Biochemist: This site on adenosylcobinamide kinase from Bacteroidota mixes aromatic and aliphatic side chains with charges of both signs. How does a 63-residue minibinder cover the greasy parts without stranding a charge?

The target is: MPFYLFPLIFNYMAIIHCITGGQRSGKSSYAQQLALQASSSPHYIATARVWDAEFEQRISRHKTDRDHRWTNHEIEIHISSAPIHNSVAVLDCITLWLTNIFTDCAYSADDTLAIAKQEWNTFVEIPAEIFVVTNEIGMGTHAETQIGRTFTDIQGWMNQYIATHAQTVTCMISGIPLQLK

The starting binder is: MTQEELMERMLRIAKRGGEAMDFILLVTVDEASELFFDSEEELEAFQAEFRRRFEEWERRARQ

Backbone model:
């Protein structure tokens, strides 16, 4: 029996690869590169909320729209609704996903974490290989408001939660991947 | 979209939004920075100018 078939036989849930890092660290590009190595037809899940039609068009045209290998999805909150069963996907990104929930919960930390964890728990039940992009906002960054500090904490706590489910965790530093797990 | 067009749109959204919408928009543009800016310096200048304009608007709105 081929070695790589053995994990597929035992995997009834998502295989999660967490890619984190700072701004311009290359995390999104790296996640996309890995997904293309794993599949000729990967999925891309964008979590950015639509502010207006021109901003949405700019984001959509710039990411994966020009590459016919990608199937693109725009999902602000319910990432578990993504049609990615038995596929390879990129979730880009946890940070914007959390801002959407945070806003909808009127900036309540407890409500945001509860909803995010509940949705995440359903999401990881999908049998798929998923490259999850998130952020290290708290590293070298200081929030100037209480709400900003609250969101930074939510990001940190949720990153820890996601990391416990992840098979790999990679931190991007200046375009160089550093595998932590 | 030019950086000034982006600025005007973000300000419009923040002025209509609830508390912390300015922070949410700053996080968003940080995550999408490669779409709008050629350098980290441009992004930082943009964010500083956004903060300055929004804080001035808030001050005027209280009067």
């Amino acid at each position: 029996m081929p070695f790589y078939l053995f994990p597929l036989i035992f995997n009834y849930m998502a295989i999660i690869h967490c890619i984190t890092g700072g701004q311009r660290s290359g995390k999104s590009s790296y996640a996309q590169q890995l997904a293309l190595q794993a599949s000729s037809s990967p999925h891309y899940i964008a979590t950015a909320r639509v502010w207006d039609a021109e901003f949405e068009q700019r984001i959509s045209r710039h990411k994966t729209d020009r590459d016919h290998r990608w199937t693109n999805h725009e999902i602000e909150i319910h990432i578990s609704s993504a049609p990615i069963h038995n596929s390879v996907a990129v979730l880009d990104c946890i940070t914007l996903w959390l801002t959407n929930i945070f806003t909808d919960c009127a900036y309540s930390a407890d409500d945001t974490l509860a909803i995010a964890k509940q949705e995440w728990n359903t999401f990881v039940e999908i049998p798929a290989e998923i490259f999850v992009v998130t952020n290290e906002i708290g590293m070298g960054t200081h929030a100037e408001t209480q709400i900003g500090r609250t969101f930074t904490d939510i990001q940190g706590w949720m990153n820890q939660y996601i990391a416990t489910h992840a098979q790999t965790v990679t931190c991007m530093i200046s375009g160089i991947p550093l595998q932590l797990k | 979209m030019t950086q000034e067009e982006l600025m005007e749109r973000m300000l419009r959204i923040a002025k209509r939004g609830g508390e912390a919408m300015d922070f949410i928009l700053l996080v968003t543009v940080d995550e999408a920075s490669e779409l709008f800016f050629d350098s980290e310096e441009e992004l930082e200048a943009f964010q500083a100018e956004f903060r300055r304009r929004f804080e001035e608007w808030e001050r005027r709105a209280r009067q």

Structural biologist: Its second helix lies along the site, while its first passes the target's Asp52, Glu54 and Phe55. All structures and binding changes here are computed predictions, not observations. Each step compares one swap with the parent, the best design so far.

Biochemist: What does R9N do in the first helix?

Structural biologist: Arg9 forms salt bridges with the target's Asp52 and Glu54. The swap is predicted to be neutral, so the parent stays. Asn9 only grazes those acids, and the contacts don't explain why losing the bridges costs so little.

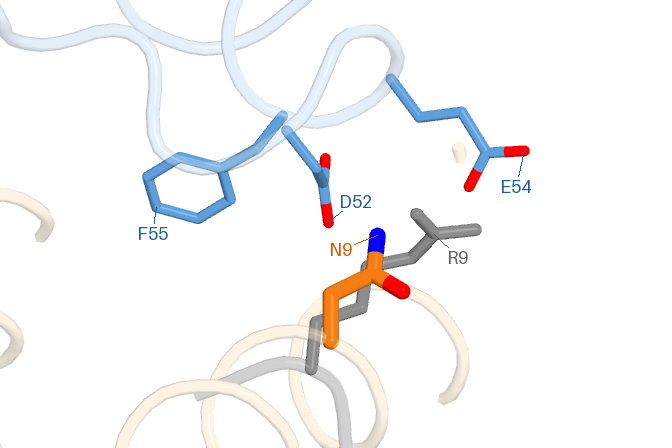
R9N, with the old side chain gray, the new one orange, and target Asp52, Glu54 and Phe55 blue. Here and below, any dashes link polar atoms that lie close in one sampled model; some don't hold up in repeat predictions, and the text doesn't count them.

Biochemist: And F37V, in the loop after the second helix?

Structural biologist: Phe37 hydrogen-bonds through its backbone to the target's Arg24. Computed binding goes down sharply, and the variant has no reliable pose. Valine has the same backbone groups, so perhaps the ring helps position the loop.

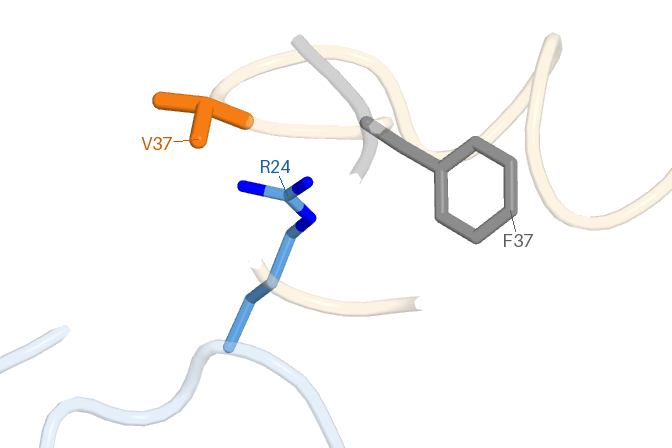
F37V laid onto the parent's pose, beside target Arg24.

Biochemist: What about L25F, within the second helix?

Structural biologist: Leu25 rests against the target's Trp51. Phenylalanine is predicted to weaken binding. The binder's placement becomes uncertain, so I can only suggest that a rigid ring fits poorly where leucine sits.

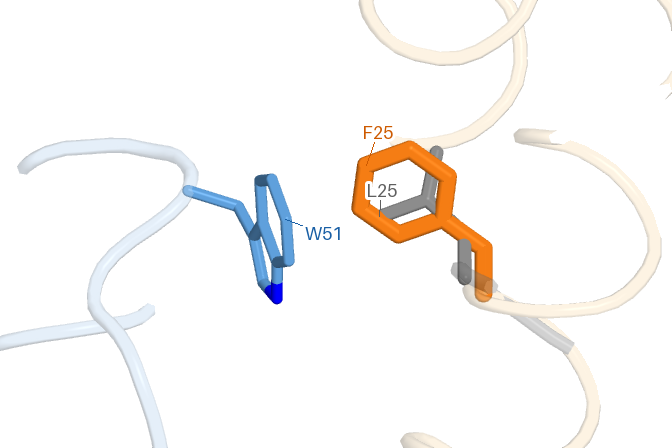
L25F beside target Trp51.

Biochemist: How does A20G fare?

Structural biologist: Ala20, in the loop leading into the second helix, contacts the target's Tyr107 and Ile147. The variant outperforms in silico and becomes the parent. Gly20 only brushes those residues, so the benefit may come from backbone freedom, since glycine allows turns that strain other residues.

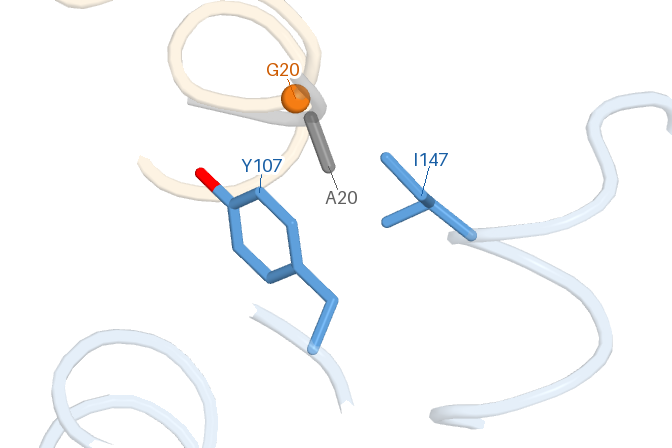
A20G with target Tyr107 and Ile147.

Biochemist: What happens with I13D, in the first helix?

Structural biologist: Ile13 lies just within reach of the target's Trp51 and Asp52. Aspartate is predicted to be deleterious. It finds no lasting partner, the binder shifts, and the backbone of its Glu19 loses a hydrogen bond to target Tyr107. Repulsion from the target's nearby acids is a plausible cause.

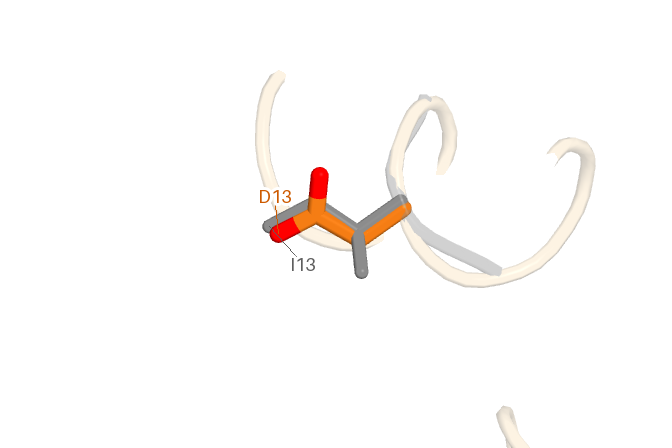
I13D, with the old binder laid onto the new pose and no target residue near enough to draw.

Biochemist: And L35H, late in the second helix?

Structural biologist: Leu35 leans on the target's His62, and its backbone hydrogen-bonds to Arg58. Computed binding is essentially unchanged, and leucine stays. His35 makes only glancing contacts with the target's Arg58, Ile59, Arg61 and His62, suggesting that close packing here adds little.

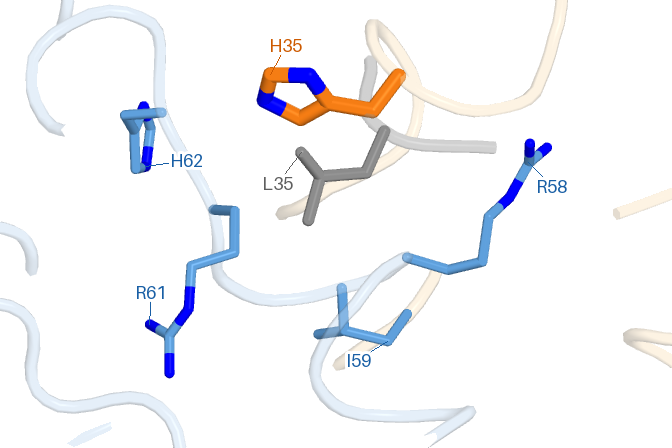
L35H with target Arg58, Ile59, Arg61 and His62.

Biochemist: What does L26R do in the same helix?

Structural biologist: Leu26 has only a faint contact with the target's His142. The swap is predicted to destabilize the complex severely, and no dependable pose emerges. That faint contact doesn't explain it; arginine may bring a charge somewhere poorly solvated, or disturb the binder's own fold.

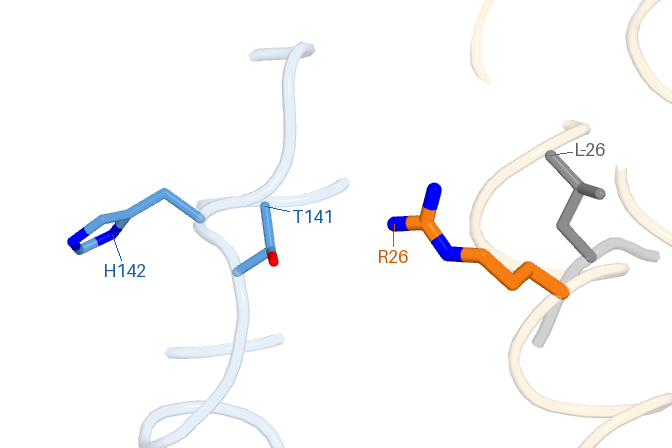
L26R near target Thr141 and His142.

Biochemist: How about I24Y?

Structural biologist: Ile24, early in the second helix, nestles among the target's Trp51, Thr99 and Tyr107. Tyrosine underperforms by a wide margin in silico. The variant cannot be placed with confidence, but the long phenolic side chain is probably too big for that space.

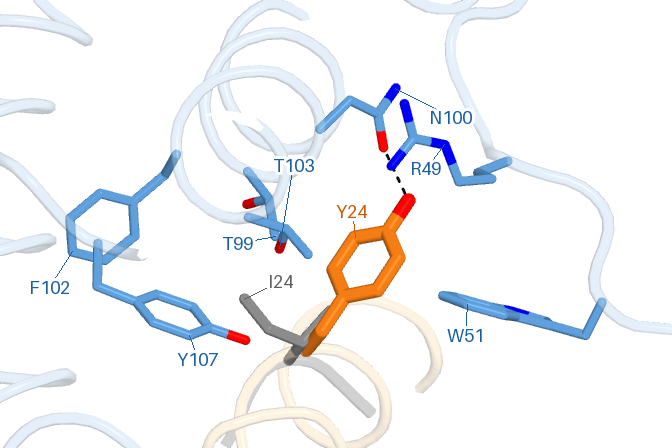
I24Y amid target residues including Trp51, Thr99, Thr103 and Tyr107.

Biochemist: What comes of I13R?

Structural biologist: Ile13 still just skims the target's Trp51 and Asp52. Arginine is predicted to strengthen binding, and joins Gly20 in the parent. Arg13 lies against Trp51, as binder Met10 now does, while binder Met21 and Ile24 leave that ring. Arginine pairs well with aromatic faces, and a positive charge near the target's acids would also fit aspartate's opposite result.

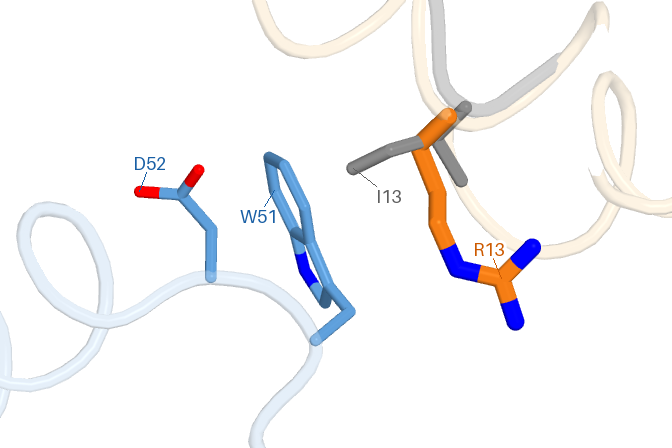
I13R with target Trp51 and Asp52.

Biochemist: And R9N on this parent?

Structural biologist: Arg9 lies against the target's Asp52 and Glu54, forming salt bridges with both. This time computed binding goes down. Asn9 manages only a hydrogen bond to Asp52. Since the same swap is predicted to be neutral in the starting design, the bridges seem to matter more with Gly20 and Arg13 present.

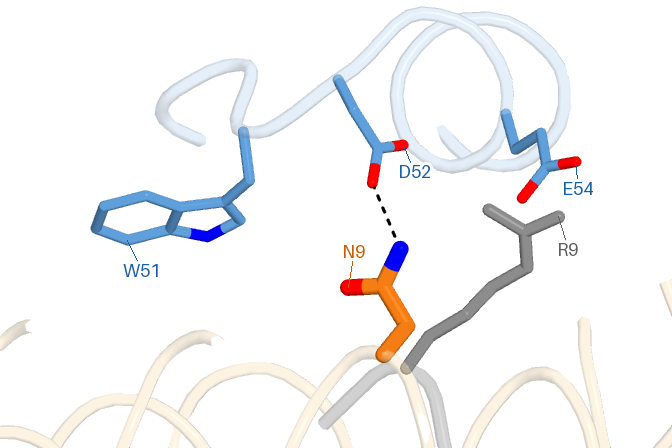
R9N with target Trp51, Asp52 and Glu54.

Biochemist: What about F36N, where the second helix ends?

Structural biologist: Phe36 presses against the target's Phe55 and Arg58. The swap is predicted to weaken binding. Asn36 has no persistent contact, and the neighboring Leu35 loses its backbone hydrogen bond to target Arg58. A small amide probably cannot replace the ring's broad surface.

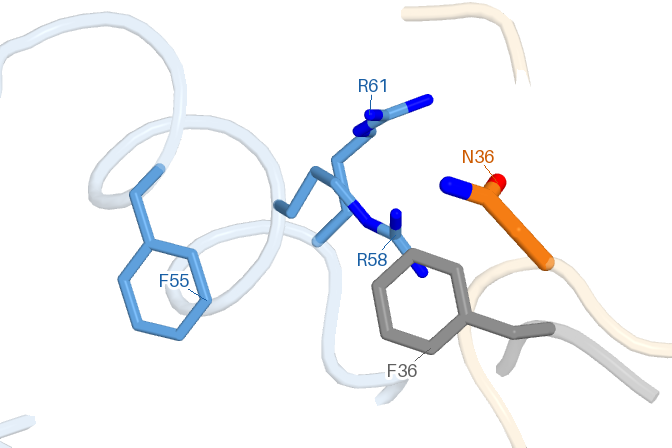
F36N with target Phe55, Arg58 and Arg61.

Biochemist: How does I24T compare with the parent?

Structural biologist: Here Ile24 touches the target's Thr99 and Tyr107. Threonine underperforms in silico. It keeps the Thr99 contact and hydrogen-bonds to target Thr103 and Tyr107, but those bonds may not repay the cost of stripping water from a hydroxyl. Taken with tyrosine, that suggests a preference for medium-sized hydrocarbon.

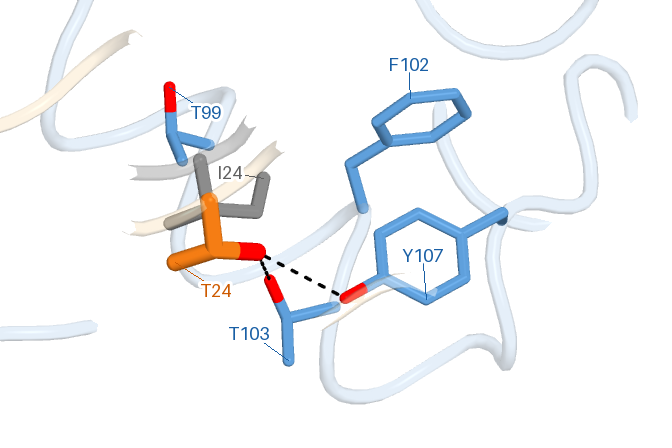
I24T with target Thr99, Phe102, Thr103 and Tyr107.

Biochemist: What does R9K do?

Structural biologist: Arg9 pairs with the target's Asp52 and Glu54. Lysine is predicted to be neutral, so arginine stays. Lys9 preserves both salt bridges and also contacts target Trp51, which suggests that either long, positive side chain serves.

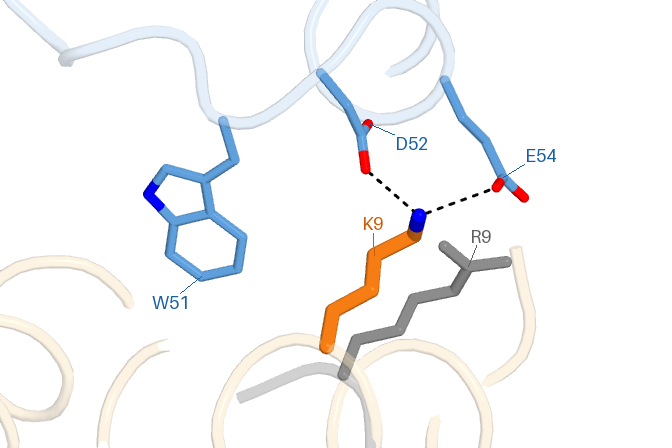
R9K with target Trp51, Asp52 and Glu54.

Biochemist: And A32L, in the second helix?

Structural biologist: Ala32 makes no consistent contact with the target. Leucine is predicted to stabilize the complex and is carried forward. It reaches the target's Ala48 and Leu96, probably filling hydrophobic space that a methyl group leaves empty. Binder Thr28 also moves from target Phe55 to Leu96, and binder Glu31 gains a salt bridge with target Lys27.

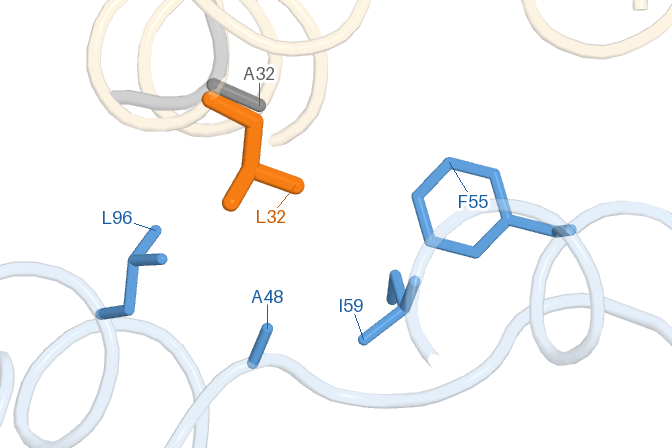
A32L with target Ala48, Phe55, Ile59 and Leu96.

Biochemist: What happens next door with E31K?

Structural biologist: Besides pairing with Lys27, Glu31 hydrogen-bonds to the target's Asn135 and tucks against its Cys93, Thr95 and Leu96. The swap is predicted to be strongly deleterious. Lys31 finds a salt bridge with target Asp92, but loses the Lys27 and Asn135 interactions and approaches target Lys63. This pocket appears arranged for a carboxylate.

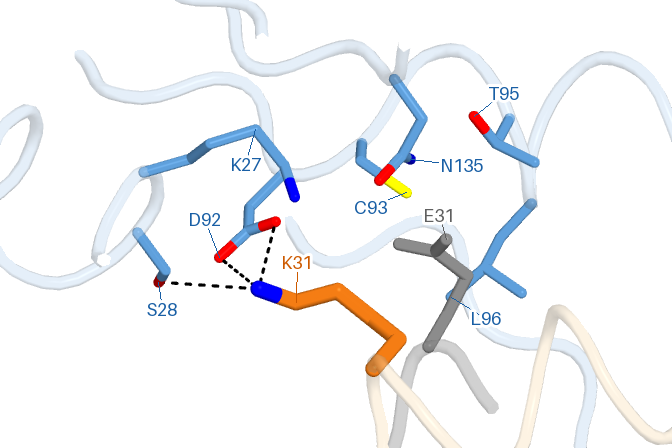
E31K amid target residues including Lys27, Asp92, Leu96 and Asn135.

Biochemist: How does L35T fare?

Structural biologist: Leu35 now contacts the target's Ile59 and His62, with its backbone bonded to Arg58. Computed binding holds about level, and the parent is retained. Thr35 keeps that hydrogen bond and settles against Arg58. As with histidine, the side chain's identity seems to matter little.

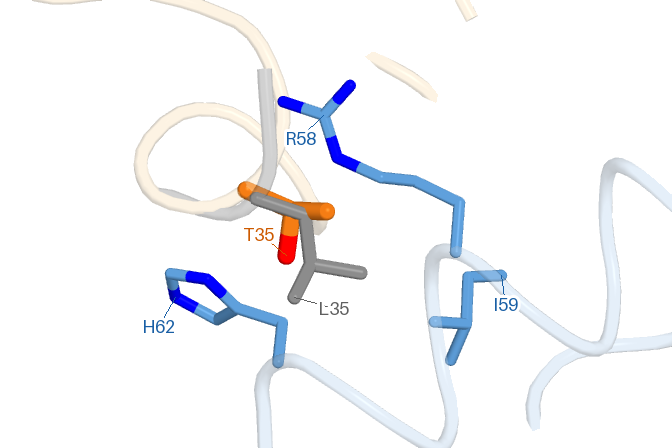
L35T with target Arg58, Ile59 and His62.

Biochemist: And F36N with Leu32 in the binder?

Structural biologist: Phe36 still sits against the target's Phe55 and Arg58. The swap is now predicted to weaken binding greatly, leaving no trustworthy pose. Leu32 is one helical turn away, so the two may pack cooperatively, though the contacts don't establish why the penalty grows.

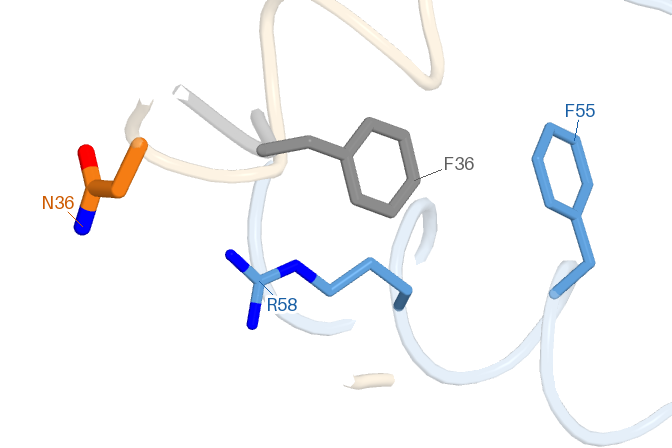
F36N laid onto the parent's pose, with target Phe55 and Arg58.

Biochemist: Which design is best overall?

Structural biologist: The one carrying A20G, I13R and A32L. It far outperforms the starting design in silico, and its interface is predicted with confidence.

Its sequence is: MTQEELMERMLRRAKRGGEGMDFILLVTVDELSELFFDSEEELEAFQAEFRRRFEEWERRARQ

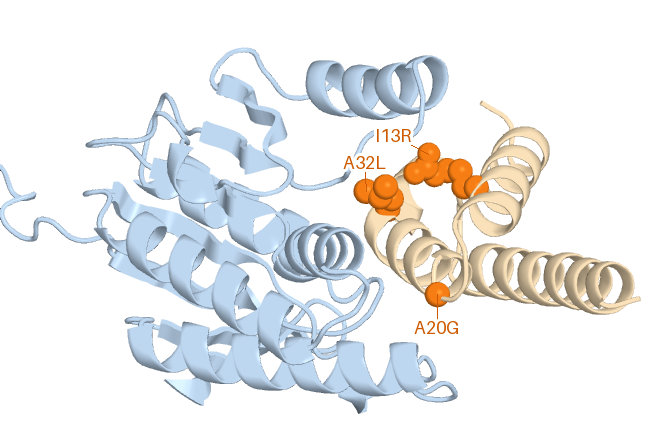
The final complex, with the target pale blue, the binder pale orange, and side chains that differ from the start as orange spheres.

Biochemist: So what does this target want from a binder?

Structural biologist: The predictions favor a largely hydrophobic second helix surrounding an acid, Glu31, which meets the target's Lys27 and Asn135. They favor aliphatic side chains sized to fit: Ile24 against target Thr99 and Tyr107, Leu25 against Trp51, and Leu32 against Ala48 and Leu96. Binder Phe36 supplies a ring for target Phe55 and Arg58. Binder Leu26, Phe37 and the loop's Gly20 are also preferred, possibly for shaping the binder itself.

On the first helix, they favor arginine at 13 against target Trp51, and arginine or lysine at 9 for target Asp52 and Glu54. Binder position 35 tolerates both polar replacements tried. They disfavor an acid at 13, a positive charge at 26 or 31, the bulkier rings tried at 24 and 25, valine at 37, and small polar side chains at 24 or 36, even when, as at 24, new hydrogen bonds form.